Substitutions in a minibinder against acyl carrier protein

The target is acyl carrier protein from Pseudomonadota.

Target sequence: MASNYDDILQKLNEHLKQFCPPEIEITPDTDLINQLAIDSVKLLNLVMEIEDEFDISVPLNALADVQTVHELANLIHQIKSAQ

Starting binder sequence: HLSGKQRKALGEALKVLIKAPSDMAAVIRLGNVVQNFSEKELKAIKDMLIDYYEAEKKIAEDPAEAEEMMSLAAQIMEFLEHYARRRAREAANQ

The two are predicted to dock like this:
Amino acid sequence: MASNYDDILQKLNEHLKQFCPPEIEITPDTDLINQLAIDSVKLLNLVMEIEDEFDISVPLNALADVQTVHELANLIHQIKSAQ
Amino acid sequence: HLSGKQRKALGEALKVLIKAPSDMAAVIRLGNVVQNFSEKELKAIKDMLIDYYEAEKKIAEDPAEAEEMMSLAAQIMEFLEHYARRRAREAANQ
């Protein structure tokens, strides 16, 4: 059984792996800033990848409230559900 | 054509990003400005950005600094082109 959230999370993890060493496990609780060290350039790349992967428009103001992988996956899920 | 307000907001976001590439607030400001631009406006911003970085490259004395500036400019141009492609796709679907 596949859910939209679980599929979103799996695809998001694939994009996030480019920001961390291969031995680091990304979990839903992983902190985007403090553990993955996403800076402004990395954020631009990530936003582009998310918008193309999920065919959505991400309101960048909503990212200000996002800290963890789980929270980012929820944001994507909410945006897709509103389509 | 960009309004004077749009040009000022864009210029301020770019100045912050050049000085502090890790500044998330500057990325959010840039995104908010460009996410609402038309394809025509995005192309105008791209041309303006090219002119800005070419001028800065000419006065940069350190090759490493010039390379970092050109790398950031390329990322910003790719970001603008991303929205231009999405706008063109939306127009084709109408």

All structures and binding outcomes described here are computational predictions, and none has been measured.

1. The starting binder is the first template, the design on which a mutant is built and against which it is compared. V27I enlarges a valine in binder helix 2 that rests against target Ser40, Leu43 and Leu44. Predicted affinity is essentially unchanged. Isoleucine still meets Ser40 and Leu44 but no longer Leu43, so the extra carbon seems to add little in this setting. The template keeps valine.

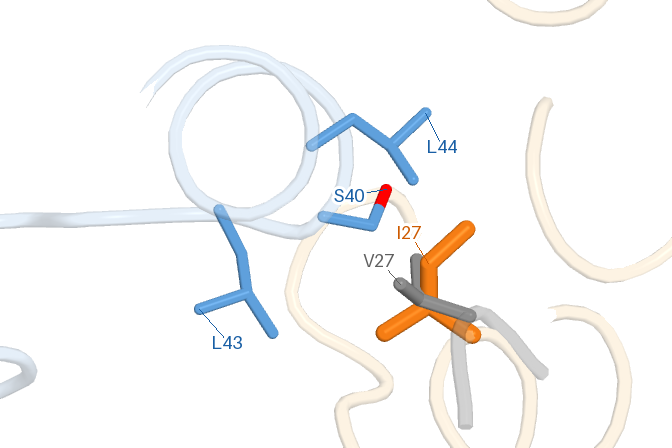
V27I beside target Ser40, Leu43 and Leu44, with the old side chain in gray, the new one in orange and target residues in blue. These views use one predicted model apiece and draw its polar contacts as dashes; some don't hold up in repeat predictions, and the text doesn't count them.

2. P21Y replaces a binder loop proline whose backbone hydrogen-bonds to target Ser40. There is no appreciable change in predicted affinity, and the template stays. Tyrosine retains a backbone bond to Ser40 and leans on target Val41, while new contacts elsewhere include a salt bridge from binder Arg89 to target Asp52. Additional contacts do not necessarily mean tighter predicted binding.

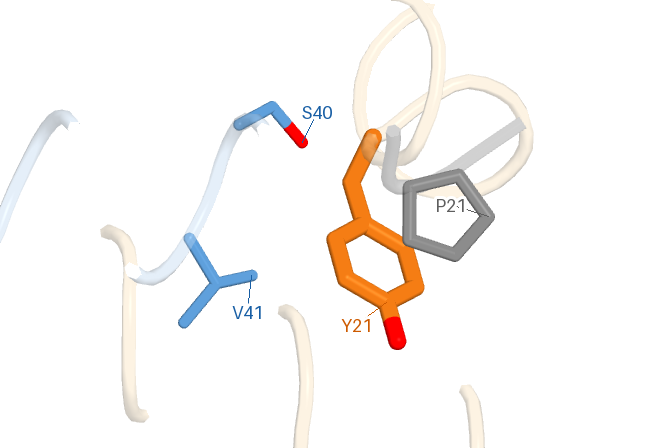
P21Y with target Ser40 and Val41.

3. In binder helix 4, His82 lies against target Met48 and hydrogen-bonds to target Glu51. With H82Y, predicted affinity decreases. The mutant cannot be placed reliably on the target, so its contacts are unknown. One possibility is that the longer tyrosine cannot present its polar group to the glutamate as the compact imidazole does.

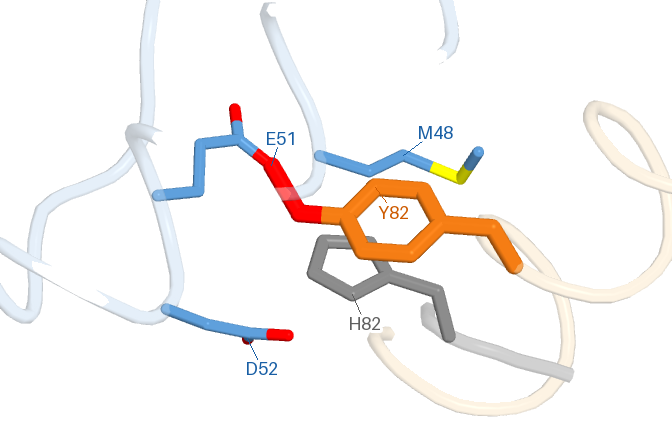
H82Y with target Met48, Glu51 and Asp52.

4. G31A adds a methyl group to a glycine in binder helix 2 that only grazes target Leu60. Predicted affinity decreases, and no dependable bound arrangement emerges. Alanine usually suits a helix better than glycine does, so the result may reflect a lack of room for any side chain here.

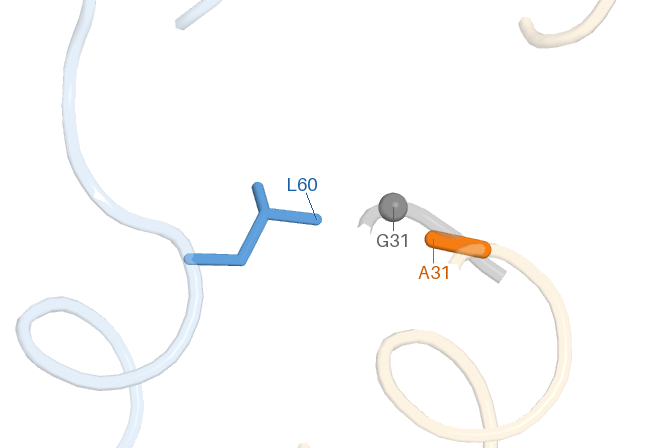
G31A next to target Leu60.

5. L72A and E78Q alter two residues of binder helix 4 that have only glancing contacts, Leu72 with target Val41 and Glu78 with target Met48. The pair leaves predicted affinity about where it was and is not kept. Ala72 has no consistent partner, and Gln78 brushes target Asn45 and Met48. Neither original side chain appears to contribute much in this template.

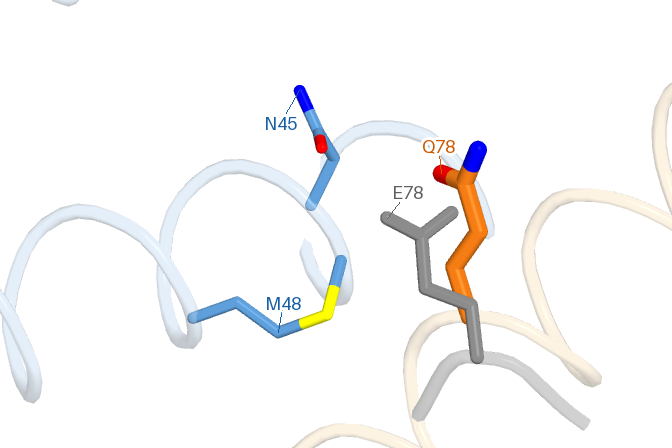
E78Q with target Asn45 and Met48.

6. S22R changes a binder loop serine lying loosely beside target Asp39 and Ser40, while R89S changes a helix 4 arginine at the fringe of target Asp52 and Asp55. Together they decrease predicted affinity and leave the binding geometry uncertain. Crowding of the loop and loss of positive charge near the aspartates are both plausible causes, which this mutant cannot separate.

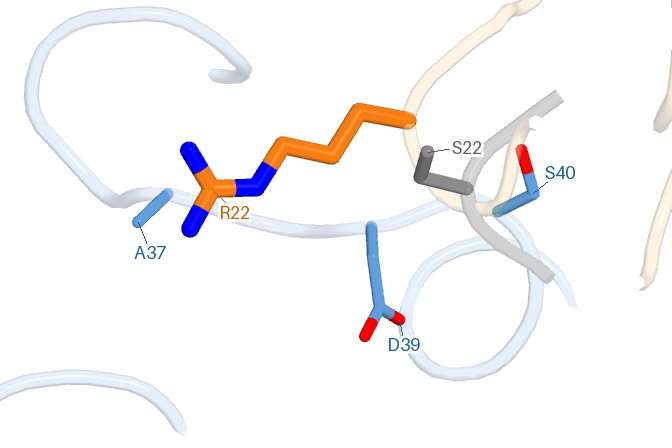
S22R with target Ala37, Asp39 and Ser40.

7. P21Y is now paired with Q35M. Binder Pro21 bonds through its backbone to target Ser40, and Gln35, also in a loop, touches target Leu60 and hydrogen-bonds to the backbone of target Val58. Predicted affinity decreases, with no trustworthy model of the complex. Because P21Y alone is neutral, suspicion falls on Q35M, as the methionine side chain cannot donate a hydrogen bond.

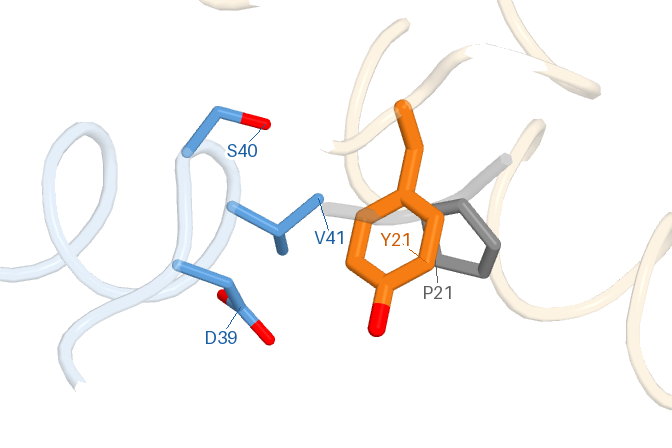
P21Y with target Asp39, Ser40 and Val41.

8. Y83H puts a smaller ring in binder helix 4, where tyrosine contacts and hydrogen-bonds to target Glu51. Predicted affinity increases, and this mutant becomes the template. His83 preserves both interactions and adds a hydrogen bond to the backbone of target Val58. Elsewhere, binder His82 gains a bond to target Asp52 and binder Ser22 one to target Ser40, while binder Val27 leaves target Ser40 and Leu44. The shorter side chain may let the binder settle differently against the acidic patch.

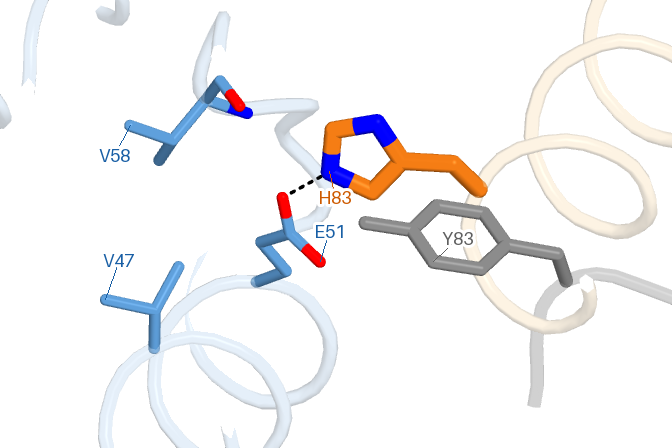
Y83H with target Val47, Glu51 and Val58.

9. F79H and L80M change neighbors in binder helix 4. Phe79 covers a hydrophobic patch formed by target Leu44, Val47, Met48 and Leu60, whereas Leu80 just reaches Leu60. The result is a decrease in predicted affinity. His79 holds only Leu44 and Met48, and Met80 remains as marginal as leucine was. A smaller, polar ring on a nonpolar surface is the likelier cause, although neither substitution is tested alone.

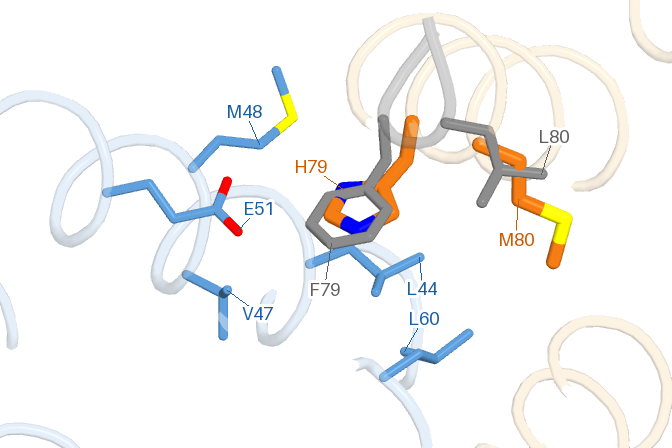
F79H and L80M with target Leu44, Val47, Met48, Glu51 and Leu60.

10. Q75V and H82Y both fall in binder helix 4. Gln75 sits against target Val41, and His82 now contacts target Met48, Glu51 and Asp52, hydrogen-bonding to both acids. Predicted affinity decreases sharply, and the binder's placement is too uncertain to interpret. H82Y is already unfavorable alone in the starting binder and may cost more now that histidine also engages Asp52, but Q75V could add to the loss.

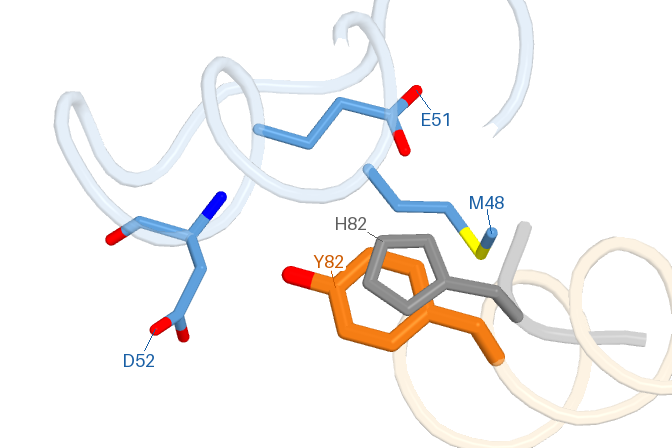
H82Y near target Met48, Glu51 and Asp52.

11. L72V shortens binder Leu72, which in the current template rests on target Val41. This substitution decreases predicted affinity. Valine still touches Val41, and farther away binder His82 loses its packing against target Glu51 while binder Ile28 gains contact with target Asn61. These shifts do not clearly explain the outcome.

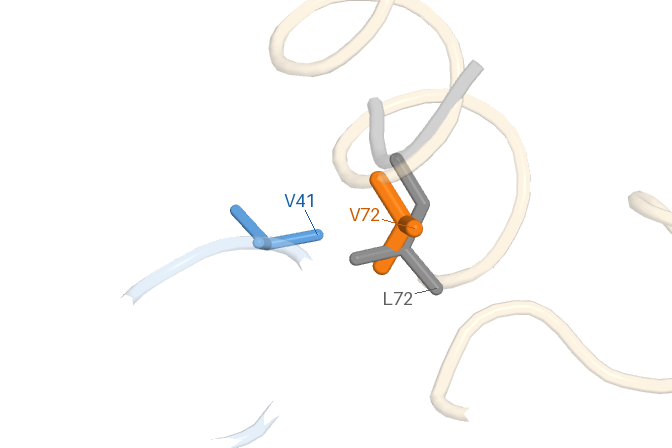
L72V next to target Val41.

12. L72K and L80F replace two binder leucines, the first against target Val41 and the second at the edge of target Leu60. Predicted affinity increases, and both substitutions enter the template. Lys72 keeps the Val41 contact and forms a salt bridge with target Asp39, while Phe80 makes fuller contact with Leu60. Lysine offers a nonpolar stem with a charged tip, and phenylalanine a broader hydrophobic face, so either or both could be responsible.

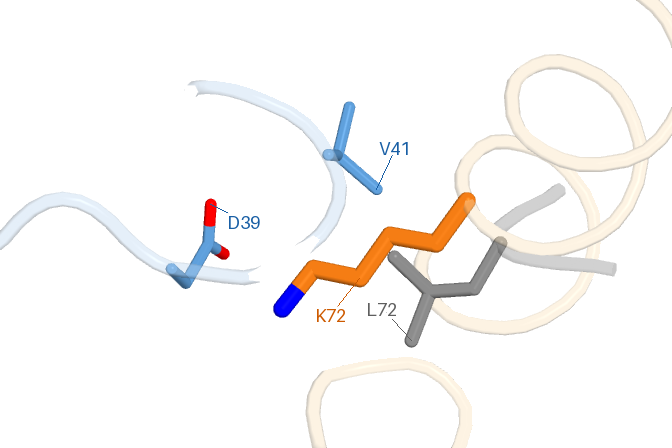
L72K with target Asp39 and Val41.

13. P21I and F80I place isoleucine at binder Pro21, whose backbone bonds to target Ser40, and at Phe80, which lies on target Leu60. A large decrease in predicted affinity follows. Ile21 keeps the backbone bond, but Ile80 makes no lasting contact, and binder Lys72 and Ile76 both lose target Val41. Removing the ring probably matters, though the loop may also suffer, since binder Ser22 no longer bonds to Ser40.

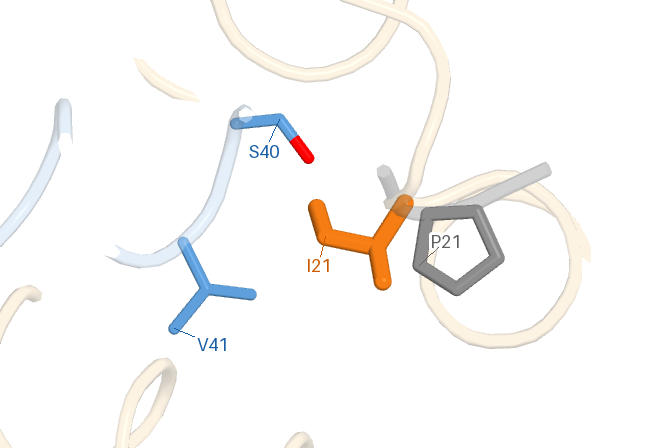
P21I with target Ser40 and Val41.

14. Binder Gln75 touches target Val41 and, in this template, hydrogen-bonds to target Asn45. When Q75H is introduced, predicted affinity decreases. Histidine maintains the Val41 contact but not the hydrogen bond, which suggests that the flexible glutamine can position its amide in a way a rigid ring cannot match.

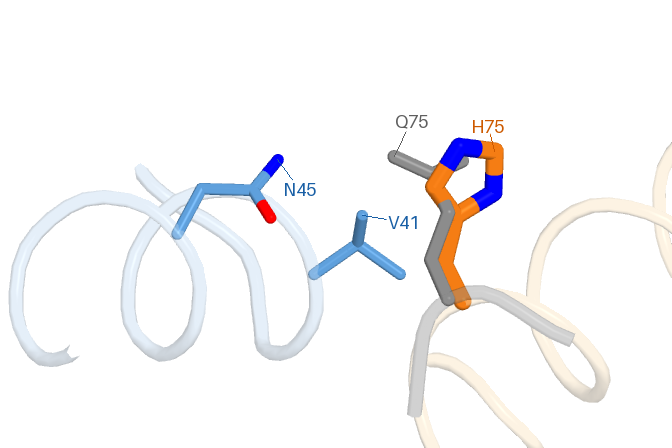
Q75H with target Val41 and Asn45.

15. S22D changes the binder serine whose backbone bonds to target Ser40, and F79Y adds a hydroxyl to the ring lying on target Leu44, Val47, Met48 and Leu60. Predicted affinity holds roughly steady, and neither substitution is adopted. Asp22 makes the same backbone bond, and Tyr79 keeps the patch apart from Val47. Both seem tolerated because the main chain and the six-membered aromatic ring are preserved.

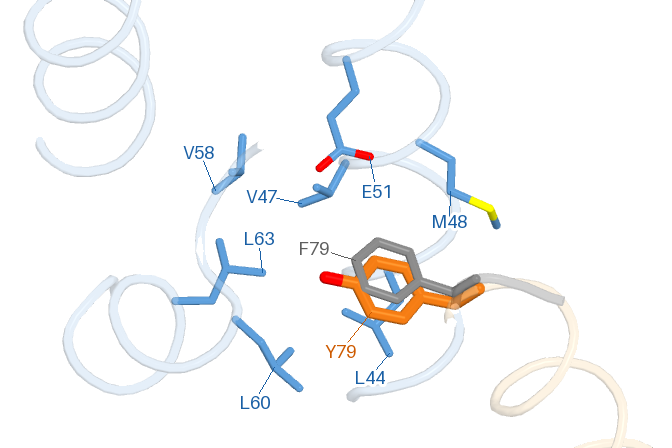
F79Y among target residues including Leu44, Val47, Met48 and Leu60.

16. R86S truncates an arginine in binder helix 4 that lies along target Asp55 and Ile56, hydrogen-bonds to their backbones and to target Ser57, and forms a salt bridge with Asp55. Predicted affinity decreases greatly. Serine makes no persistent contact with the target. It presumably lacks the reach, charge and hydrogen-bond donors needed to hold this target loop.

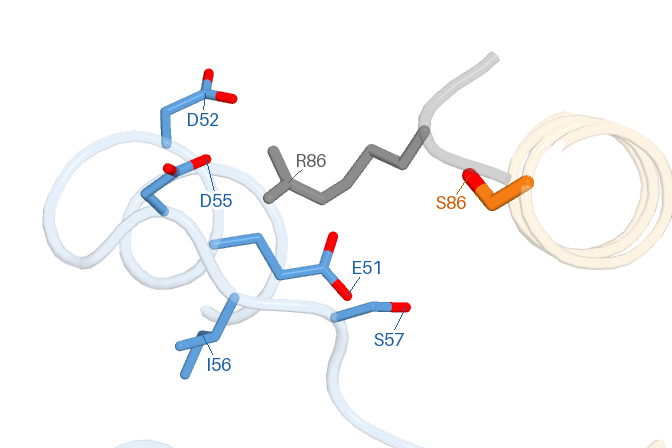
R86S with target Glu51, Asp52, Asp55, Ile56 and Ser57.

17. I76V trims a methyl group from an isoleucine in binder helix 4 that presses on target Val41 and Leu44. Predicted affinity increases, making this mutant the template. Valine only skims those same residues, and no new interaction appears, so the contacts do not account for the gain. Relief of crowding is one possibility.

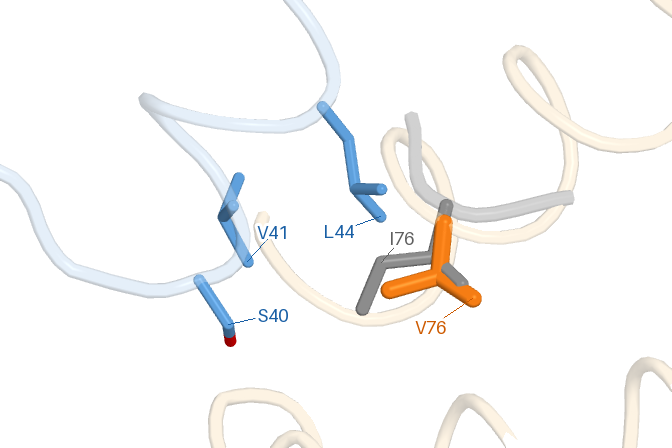
I76V with target Ser40, Val41 and Leu44.

18. V27I and F79W enlarge binder Val27, now against target Leu60, and binder Phe79, on target Leu44, Val47, Met48 and Leu60. The pair increases predicted affinity, and both are kept. Ile27 spans Leu44 and Leu60, while Trp79 retains the whole patch and extends to target Glu51 and Leu63. Wider coverage by the indole is an attractive explanation, since V27I alone is neutral in the starting binder. The template has changed since then, however, so isoleucine may also contribute.

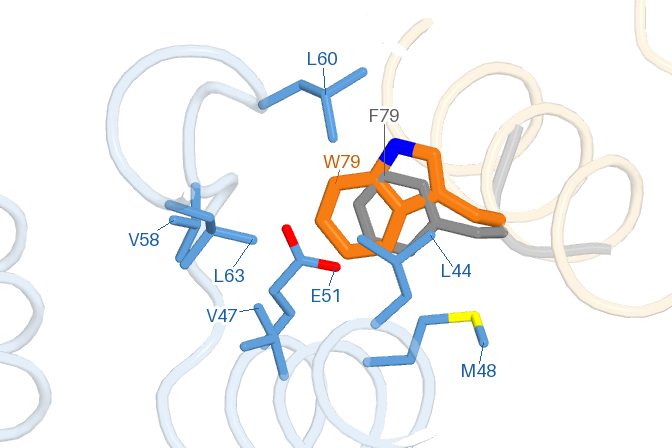
F79W among target residues including Leu44, Val47, Met48, Glu51, Leu60 and Leu63.

This last mutant is the best design overall. It carries V27I, L72K, I76V, F79W, L80F and Y83H, its interface is modelled with confidence, and its predicted affinity is far higher than that of the starting binder.

Final binder sequence: HLSGKQRKALGEALKVLIKAPSDMAAIIRLGNVVQNFSEKELKAIKDMLIDYYEAEKKIAEDPAEAEEMMSKAAQVMEWFEHHARRRAREAANQ

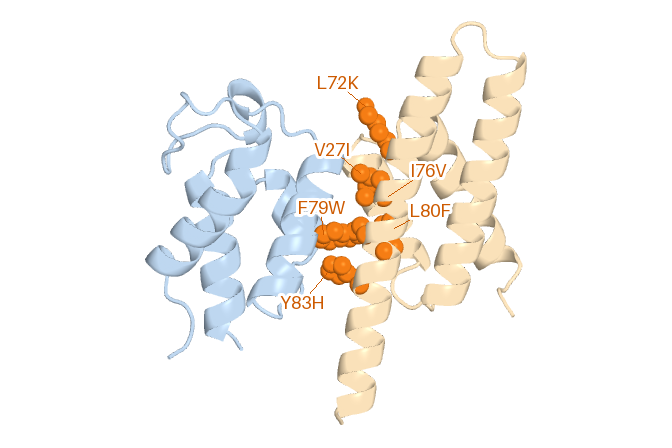
The whole final complex, with the target in pale blue, the binder in pale orange and the side chains that differ from the start as orange spheres.

The predictions favor a binder that covers the target's hydrophobic patch around Leu44, Val47, Met48 and Leu60 and supplies polar partners on either side, mostly from helix 4. Binder position 79 suits a large aromatic, with tryptophan in the best design, supported by phenylalanine at 80 and isoleucines at 27 and 28. The gains involving 27, 72, 79 and 80 come from paired substitutions, so their individual shares are unknown.

Toward target Glu51, Asp52 and the loop from Asp55 to Val58, the predictions favor histidines at binder positions 82 and 83 and, especially, arginine at 86. Toward target Asp39, Val41 and Asn45, they favor glutamine at binder position 75, the smaller valine at 76 and lysine at 72, although the lysine's salt bridge is not seen in the final model. The binder loop at 21 and 22 meets target Ser40 through its backbone and tolerates some changes of side chain.

The single substitutions to avoid in the binder, on these predictions, are serine at 86, tyrosine at 82, histidine at 75, valine at 72 and alanine in place of Gly31. Paired substitutions also argue, less directly, against a small polar ring at 79, isoleucine at 80 and methionine in place of Gln35.